Engineer: The target is the bacterial protein GrpE: MAIKNRKKQEKSSAADADQKVRELEENWKRALADYRNLEKRIESQQQAFVRLANAALIDKLLSILDDLERAASHLKDDGLNLVIGKLNGVLDSEGVKAIKSEGEAFNPETMDCTEMVNGPKNAVTETVLKGYTLNDHVIRPAKVKVGNGQAIRS

The starting binder is a nanobody: QVQLVESGGGLVQAGGSLRLSCTASGRTFSIAAMAWFRQAPGKERDRVSAIDISKGLTWYHDSVKGRFTISRDNAKNTVYLQMNSLKPEDTAVYYCAARPRRRPGQTFVYRYWGQGTQVTVSS

The two are predicted to dock like this:
């Protein structure tokens, strides 16, 4: 009687210990998965932070590029055009792309309308300032004039 | 700080219509544009439509042109998406988003997002 009760109690205690071990292993695996997910979130956040910091510097460089392009249109200098080409190449290699705006439908996702003018409704009639994306994120919207649907007077 | 609340989602048969609403609260005067996005299961979030708040200029993804209409009621700080001729491929969670006025050096992004509303189009 006492021996049989001890074996039943020991078997139940062993089963409780096995269940506890499985629970601890599942908790440990969950904690490890949470840790790995946190590492991935930190890496993603670090990449986003670097992208944002570079966007401000690139925005300043785009202002200089605008001025260079304006000067090139007046000077028609082969040396200046070569420098502009090199700058565009560096920007392209960093993922900076011009926003296609002239002749397109207005898109508030990539453009700011500075003025509505006579012309085809919702169509971009003029690009006042080029816009750019960095890796598909708009760092500077195109500034555009947009048609109001009224005929153009000549 | 801006908060966005969507409404109007639901179940509808193909060919039917739904009207989504998104009401903004908080510093709503700082909003430059509002938009609708959608995300179907297992797919990336897609742009659907957008509206420039000050001038009312609209934009539509090609897949919804002629079927969807975005509009605004600035007195109520609300934008609407009227969805007509709905197709099963329009089934998604629809999100409202708002973009503040850009300052120099700031990224041109939608900062404020709603919780989303489910739209299900059955065949």
């Amino acid at each position: 009687m006492a021996i049989k009760n001890r074996k039943k109690q020991e078997k139940s205690s062993a089963a409780d210990a096995d269940q506890k071990v499985r629970e601890l292993e599942e908790n440990w695996k969950r904690a490890l998965a949470d840790y790995r997910n946190l590492e991935k979130r930190i890496e993603s956040q670090q990449q986003a932070f670097v992208r944002l910091a570079n966007a401000a510097l690139i925005d300043k460089l785009l202002s200089i590029l605008d001025d260079l392009e304006r000067a090139a249109s007046h000077l028609k200098d082969d040396g200046l055009n070569l420098v502009i080409g090199k700058l565009n190449g560096v920007l392209d290699s960093e993922g900076v792309k011009a926003i296609k705006s002239e002749g397109e439908a207005f898109n508030p996702e990539t453009m700011d309308c500075t003025e509505m003018v006579n012309g085809p409704k919702n169509a971009v009639t003029e690009t006042v300032l080029k816009g750019y994306t960095l890796n598909d994120h708009v760092i500077r919207p195109a500034k555009v004039k947009v048609g109001n649907g009224q005929a153009i007077r000549s | 700080q801006v908060q966005l609340v969507e409404s109007g989602g639901g179940l509808v048969q193909a060919g039917g219509s739904l009207r989504l609403s998104c009401t903004a609260s908080g510093r709503t005067f700082s909003i430059a544009a509002m938009a609708w996005f959608r995300q179907a299961p297992g797919k990336e979030r897609d742009r659907v439509s957008a509206i420039d708040i000050s001038k009312g200029l609209t934009w539509y993804h090609d897949s919804v042109k002629g079927r969807f209409t975005i509009s605004r009621d600035n007195a109520k700080n609300t934008v609407y998406l009227q969805m007509n001729s709905l197709k099963p491929e329009d089934t998604a969670v629809y999100y409202c988003a708002a973009r503040p006025r850009r300052r120099p050096g700031q990224t041109f992004v939608y900062r404020y997002w709603g919780q989303g509303t489910q739209v299900t189009v059955s065949s």

Where do they meet?

Analyst: Mainly on the target's strands and loops, around Phe106 to Met116 and Val138 to Pro141, with a helix supplying Asp59. The binder uses CDR2, CDR3 and framework Arg47. Numbering is sequential along each chain, not an antibody scheme. All structures and binding effects here are computed; none of these binders has been made or tested.

Engineer: What does A50V/L57Y do?

Analyst: In CDR2, Ala50 grazes target Pro108 and Glu109, while Leu57 rests on a hydrophobic target patch of Phe106, Cys113, Met116 and Val146. The pair is predicted to impair binding, so the starting design stays. No reliable pose emerges; crowding is plausible, but either mutation could be responsible.

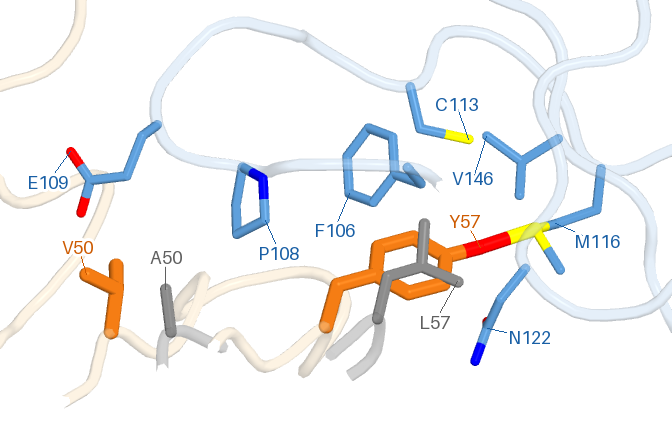
A50V/L57Y, with old side chains gray, new ones orange, and target residues including Phe106 and Pro108 blue. The close-ups each come from a single predicted structure, whose polar contacts are dashed; only those that persist from model to model count as bonds in the text.

Engineer: And T58K?

Analyst: Binder Thr58 only brushes target Phe106 and Asn122. Predicted binding is essentially unchanged, and the mutation is not kept. Lysine just skims Asn122, probably too little contact to matter.

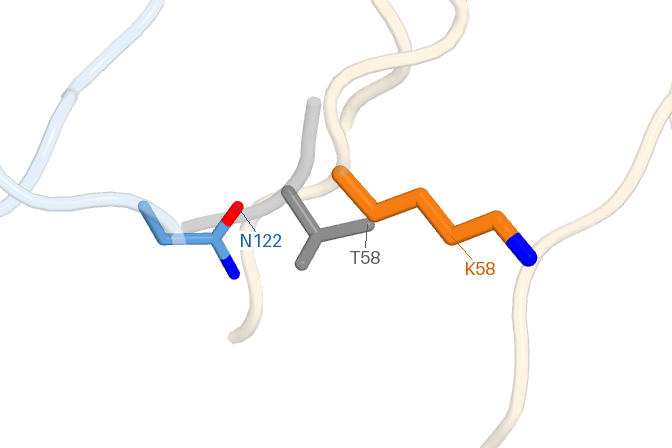
T58K beside target Asn122.

Engineer: How about L57V/F108L?

Analyst: Binder Leu57 covers the hydrophobic patch, and Phe108 in CDR3 lies against target Glu109, Thr110, Val138 and Pro141. This variant is predicted to destabilize the complex and is dropped. Its placement is uncertain, so lost hydrophobic contact from the smaller side chains is only a guess.

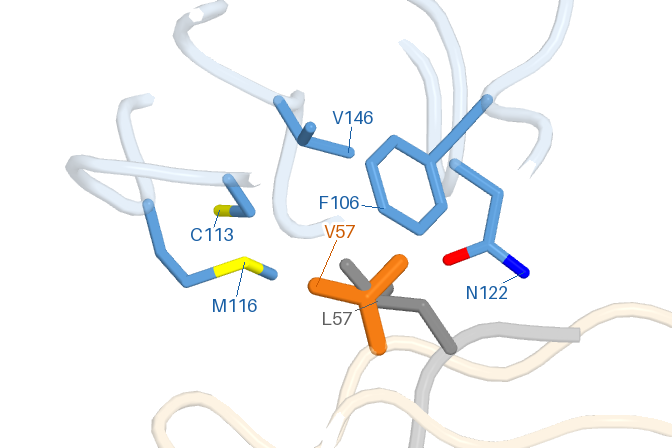
L57V near target Phe106, Cys113 and Met116.

Engineer: What about L57P alone?

Analyst: It replaces the same leucine on that patch and is predicted to improve binding, becoming the current lead. Proline keeps the same partners. Binder Asp52 now meets target Phe106, and binder Thr58 gains a backbone hydrogen bond to target Asn122, though binder Lys55 loses its bond to target Cys113. Proline's ring may hold CDR2 in a suitable shape while still offering a nonpolar surface.

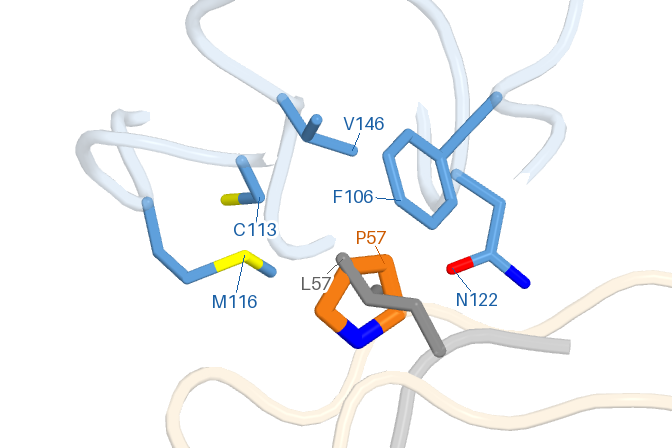
L57P against target Phe106, Cys113, Met116 and Val146.

Engineer: What happens with P57R/T58I?

Analyst: Binder Pro57 sits on the patch, and Thr58 hydrogen-bonds to target Asn122. Changing both is predicted to destabilize the complex severely, so both stay. There is no dependable pose to inspect. Placing a charge on a nonpolar surface, freeing the loop or removing threonine's hydroxyl could each contribute.

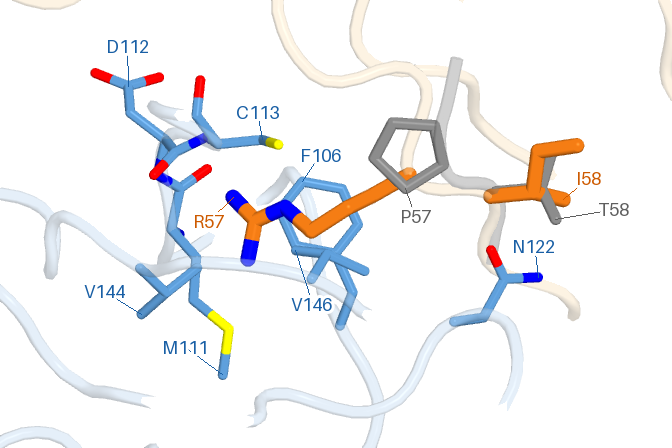
P57R/T58I laid onto the earlier design's pose, near target Phe106, Cys113 and Asn122.

Engineer: And D52E/G105Y?

Analyst: Binder Asp52 touches target Phe106, while Gly105 in CDR3 hardly reaches target Ala55. The complex is predicted to be about as stable as before, and the current lead stands. Glutamate keeps the Phe106 contact, tyrosine leans on target Ala55 and Ala56, and binder Arg102 gains a salt bridge to target Asp112. The added contacts bring no evident net benefit.

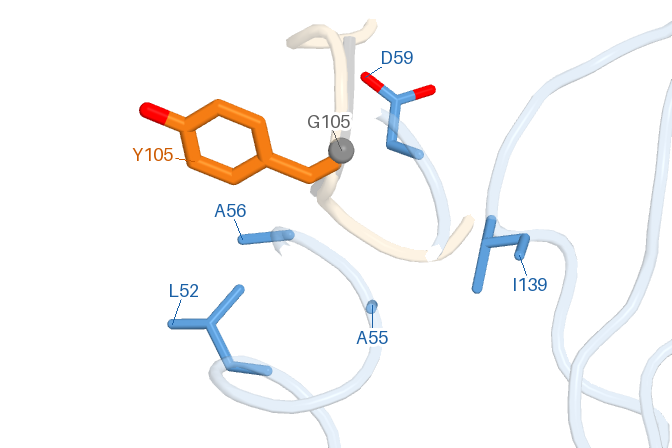
G105Y beside target Ala55, Ala56 and Asp59.

Engineer: What comes of T107Y/F108T?

Analyst: In CDR3, Thr107 grazes target Val138, and Phe108 spans target Glu109, Thr110, Val138 and Pro141. Together the mutations are predicted to stabilize the complex, and both carry forward. Tyrosine reaches target Arg51, Leu134, His137 and Ile139. Threonine touches Val138 and pairs with it backbone to backbone, while binder Asp52 gains a hydrogen bond to target Cys113's backbone. Shifting the aromatic ring along the loop may cover new surface while letting the backbones align, though neither mutation is isolated.

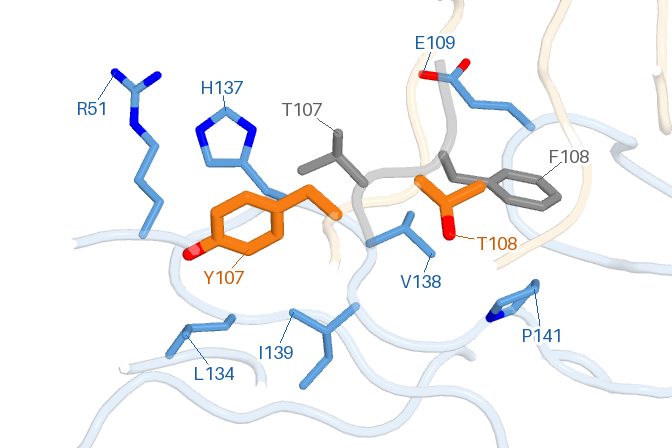
T107Y/F108T with target Leu134, His137, Val138 and Ile139.

Engineer: How does P57L/Y110K fare?

Analyst: Binder Pro57 occupies the patch, and Tyr110 in CDR3 rests against target Glu109. The pair is predicted to impair binding and is set aside. Leucine touches the same patch, but lysine finds no lasting partner, despite the nearby acid. Binder Arg47 loses its salt bridge to Glu109, and CDR2 loses hydrogen bonds to target Cys113 and Asn122. Both a looser loop and the missing aromatic ring may matter.

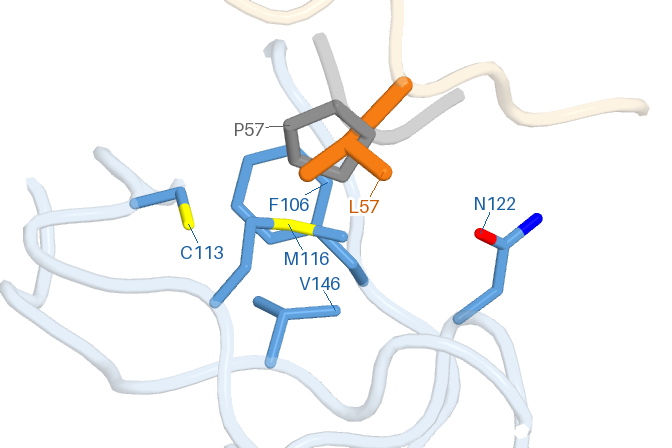
P57L near target Phe106, Cys113 and Asn122.

Engineer: What about A50M/K55F?

Analyst: In CDR2, Ala50 contacts target Pro108, and Lys55 contacts target Cys113. This variant is predicted to improve binding and becomes the current lead. Methionine extends across target Pro108 and Glu109, while phenylalanine lies along Cys113, Thr114, Glu115 and Met116. Broader coverage by nonpolar side chains is the likely reason, with each mutation's share unknown.

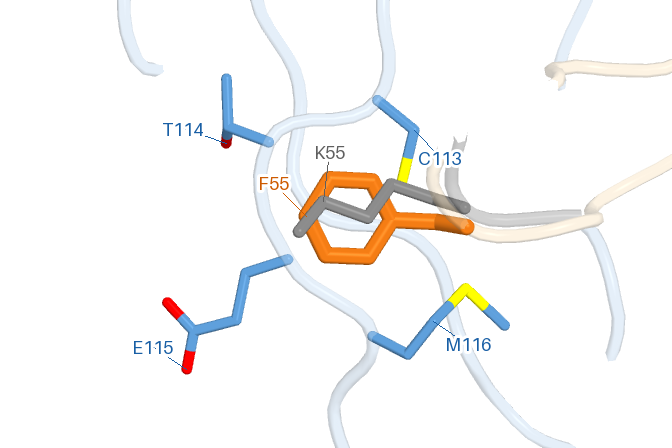
K55F along target Cys113 to Met116.

Engineer: And V109T?

Analyst: Val109 in CDR3 has no persistent target contact. Replacing it is predicted to destabilize the complex, so valine stays. Threonine has no partner either, but binder Arg102 trades its salt bridge with target Asp59 for one with Asp112, and binder Asp52 and Arg99 lose hydrogen bonds to the target backbone. The polar group may act indirectly, by reshaping CDR3.

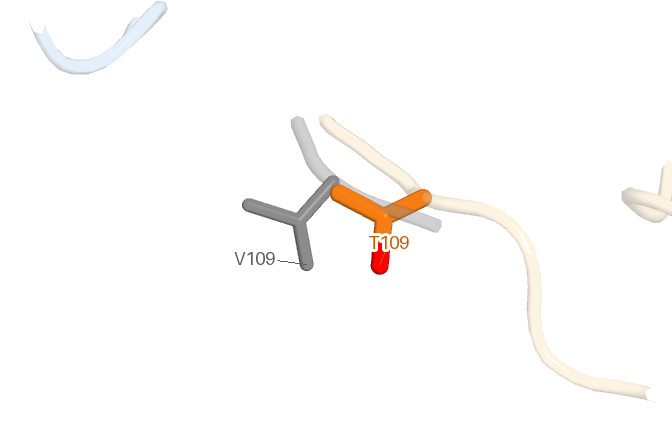
V109T, with no target residue close enough to draw.

Engineer: What does A32G do?

Analyst: Ala32 in CDR1 only brushes target Asp112. Removing its methyl group is predicted to impair binding sharply, and alanine is retained. Glycine makes no steady contact, binder Arg102 shifts from target Asp59 and Arg140 toward Asp112, and binder Asp52 loses its bond to target Cys113. Added flexibility may unsettle neighboring loops; the direct contact alone cannot explain so large an effect.

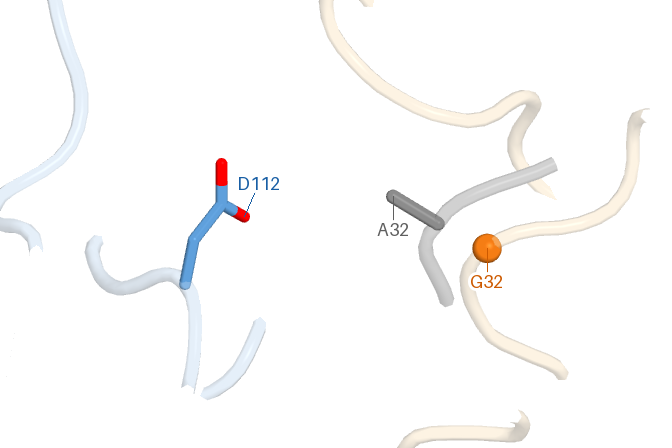
A32G near target Asp112.

Engineer: How about T58Y?

Analyst: Binder Thr58 hydrogen-bonds to target Asn122. Tyrosine is predicted to destabilize the complex and is not adopted. It lies against Asn122, bonding through its backbone only. Again binder Asp52 loses its bond to target Cys113, and binder Arg102 its bridge to target Asp59. Since lysine is tolerated in the starting design, the bulky ring or the now altered loop may be the issue.

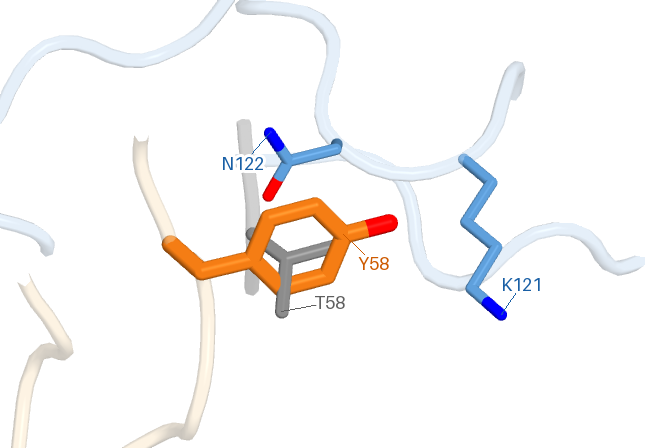
T58Y beside target Lys121 and Asn122.

Engineer: And M50T/F55W?

Analyst: Binder Met50 covers target Pro108 and Glu109, and binder Phe55 follows target Cys113 through Met116. The variant is predicted to impair binding greatly, leaving the current lead in place. Threonine reaches only Pro108. Tryptophan keeps phenylalanine's partners and bonds to Cys113's backbone, but binder Asp52, Gly105 and Thr108 lose hydrogen bonds. Shorter reach at 50, extra bulk at 55, or both may disturb the fit.

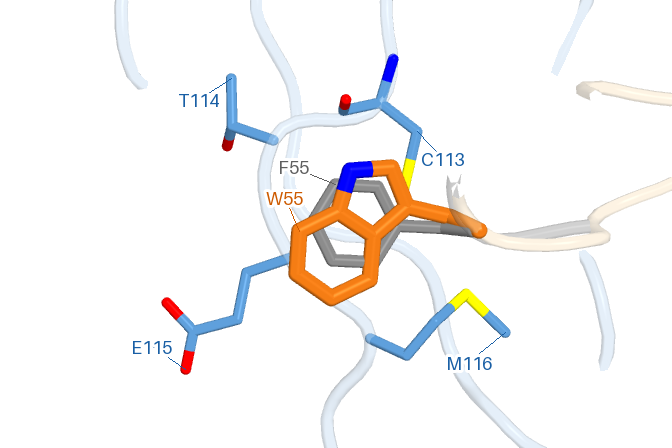
F55W along target Cys113 to Met116.

Engineer: What happens with Y110W?

Analyst: Binder Tyr110 lies against target Glu109. Tryptophan is predicted to stabilize the complex and joins the current lead. It preserves that contact and adds a hydrogen bond to Glu109, probably because the indole can cover the side chain while offering its NH to the carboxylate.

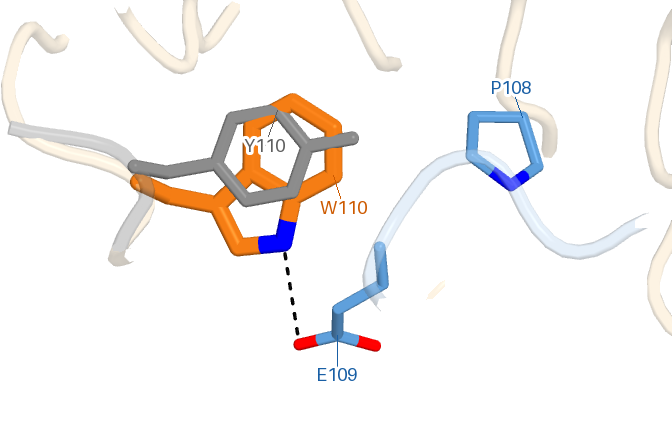
Y110W beside target Pro108 and Glu109.

Engineer: What about D52Y/P57L?

Analyst: Binder Asp52 touches target Phe106 and bonds to Cys113's backbone, close to the like charge of target Asp112. Binder Pro57 sits on the patch. The pair is predicted to destabilize the complex markedly and is discarded. Tyrosine keeps those contacts and hydrogen-bonds to Asp112, and leucine still covers the patch. However, the pose shifts: binder Arg47 and Met50 stop packing against target Glu109, and binder Thr58 loses its backbone bond to target Asn122. Local gains seem to cost the wider fit.

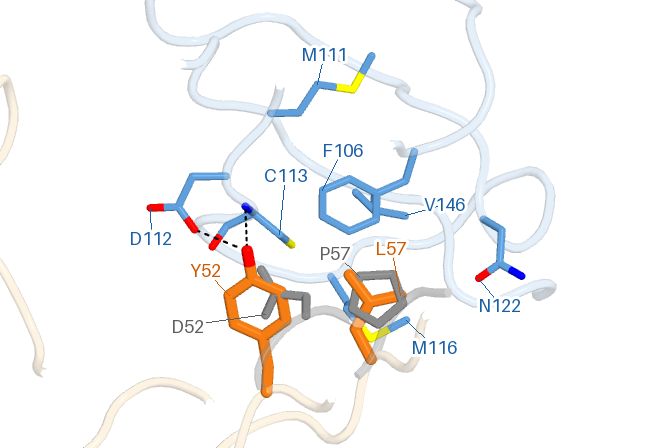
D52Y/P57L near target Phe106, Asp112 and Cys113.

Engineer: Which design comes out best overall?

Analyst: The one carrying A50M/K55F/L57P/T107Y/F108T/Y110W. It has a confidently modelled interface and is predicted to bind far better than the start: QVQLVESGGGLVQAGGSLRLSCTASGRTFSIAAMAWFRQAPGKERDRVSMIDISFGPTWYHDSVKGRFTISRDNAKNTVYLQMNSLKPEDTAVYYCAARPRRRPGQYTVWRYWGQGTQVTVSS

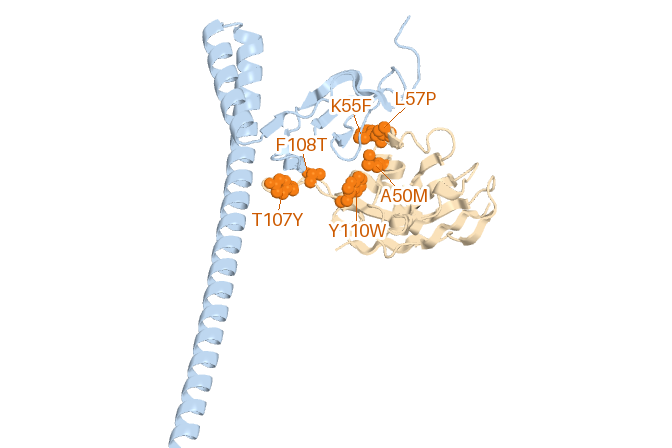
The final complex, target pale blue and binder pale orange, with side chains that differ from the start as orange spheres.

Engineer: So what does this target want from a binder?

Analyst: The predictions most clearly favor proline at 57 on the target's hydrophobic patch and tryptophan at 110 against its Glu109. As pairs, they favor a long nonpolar Met50 with an aromatic Phe55, and an aromatic Tyr107 with a small Thr108, whose backbone bonds to target Val138. Binder Arg47, Arg99 and Arg102 supply salt bridges to target Glu109, Asp112 and Asp59 respectively, while binder Asp52 and Thr58 add hydrogen bonds.

In the binder, they disfavor glycine at 32 and threonine at 109, although those positions scarcely meet the target, and tyrosine at 58. Every variant that gives up Pro57 also fares worse, though always alongside another mutation, as does M50T/F55W. The predictions generally favor added contact when the surrounding hydrogen bonds and salt bridges survive.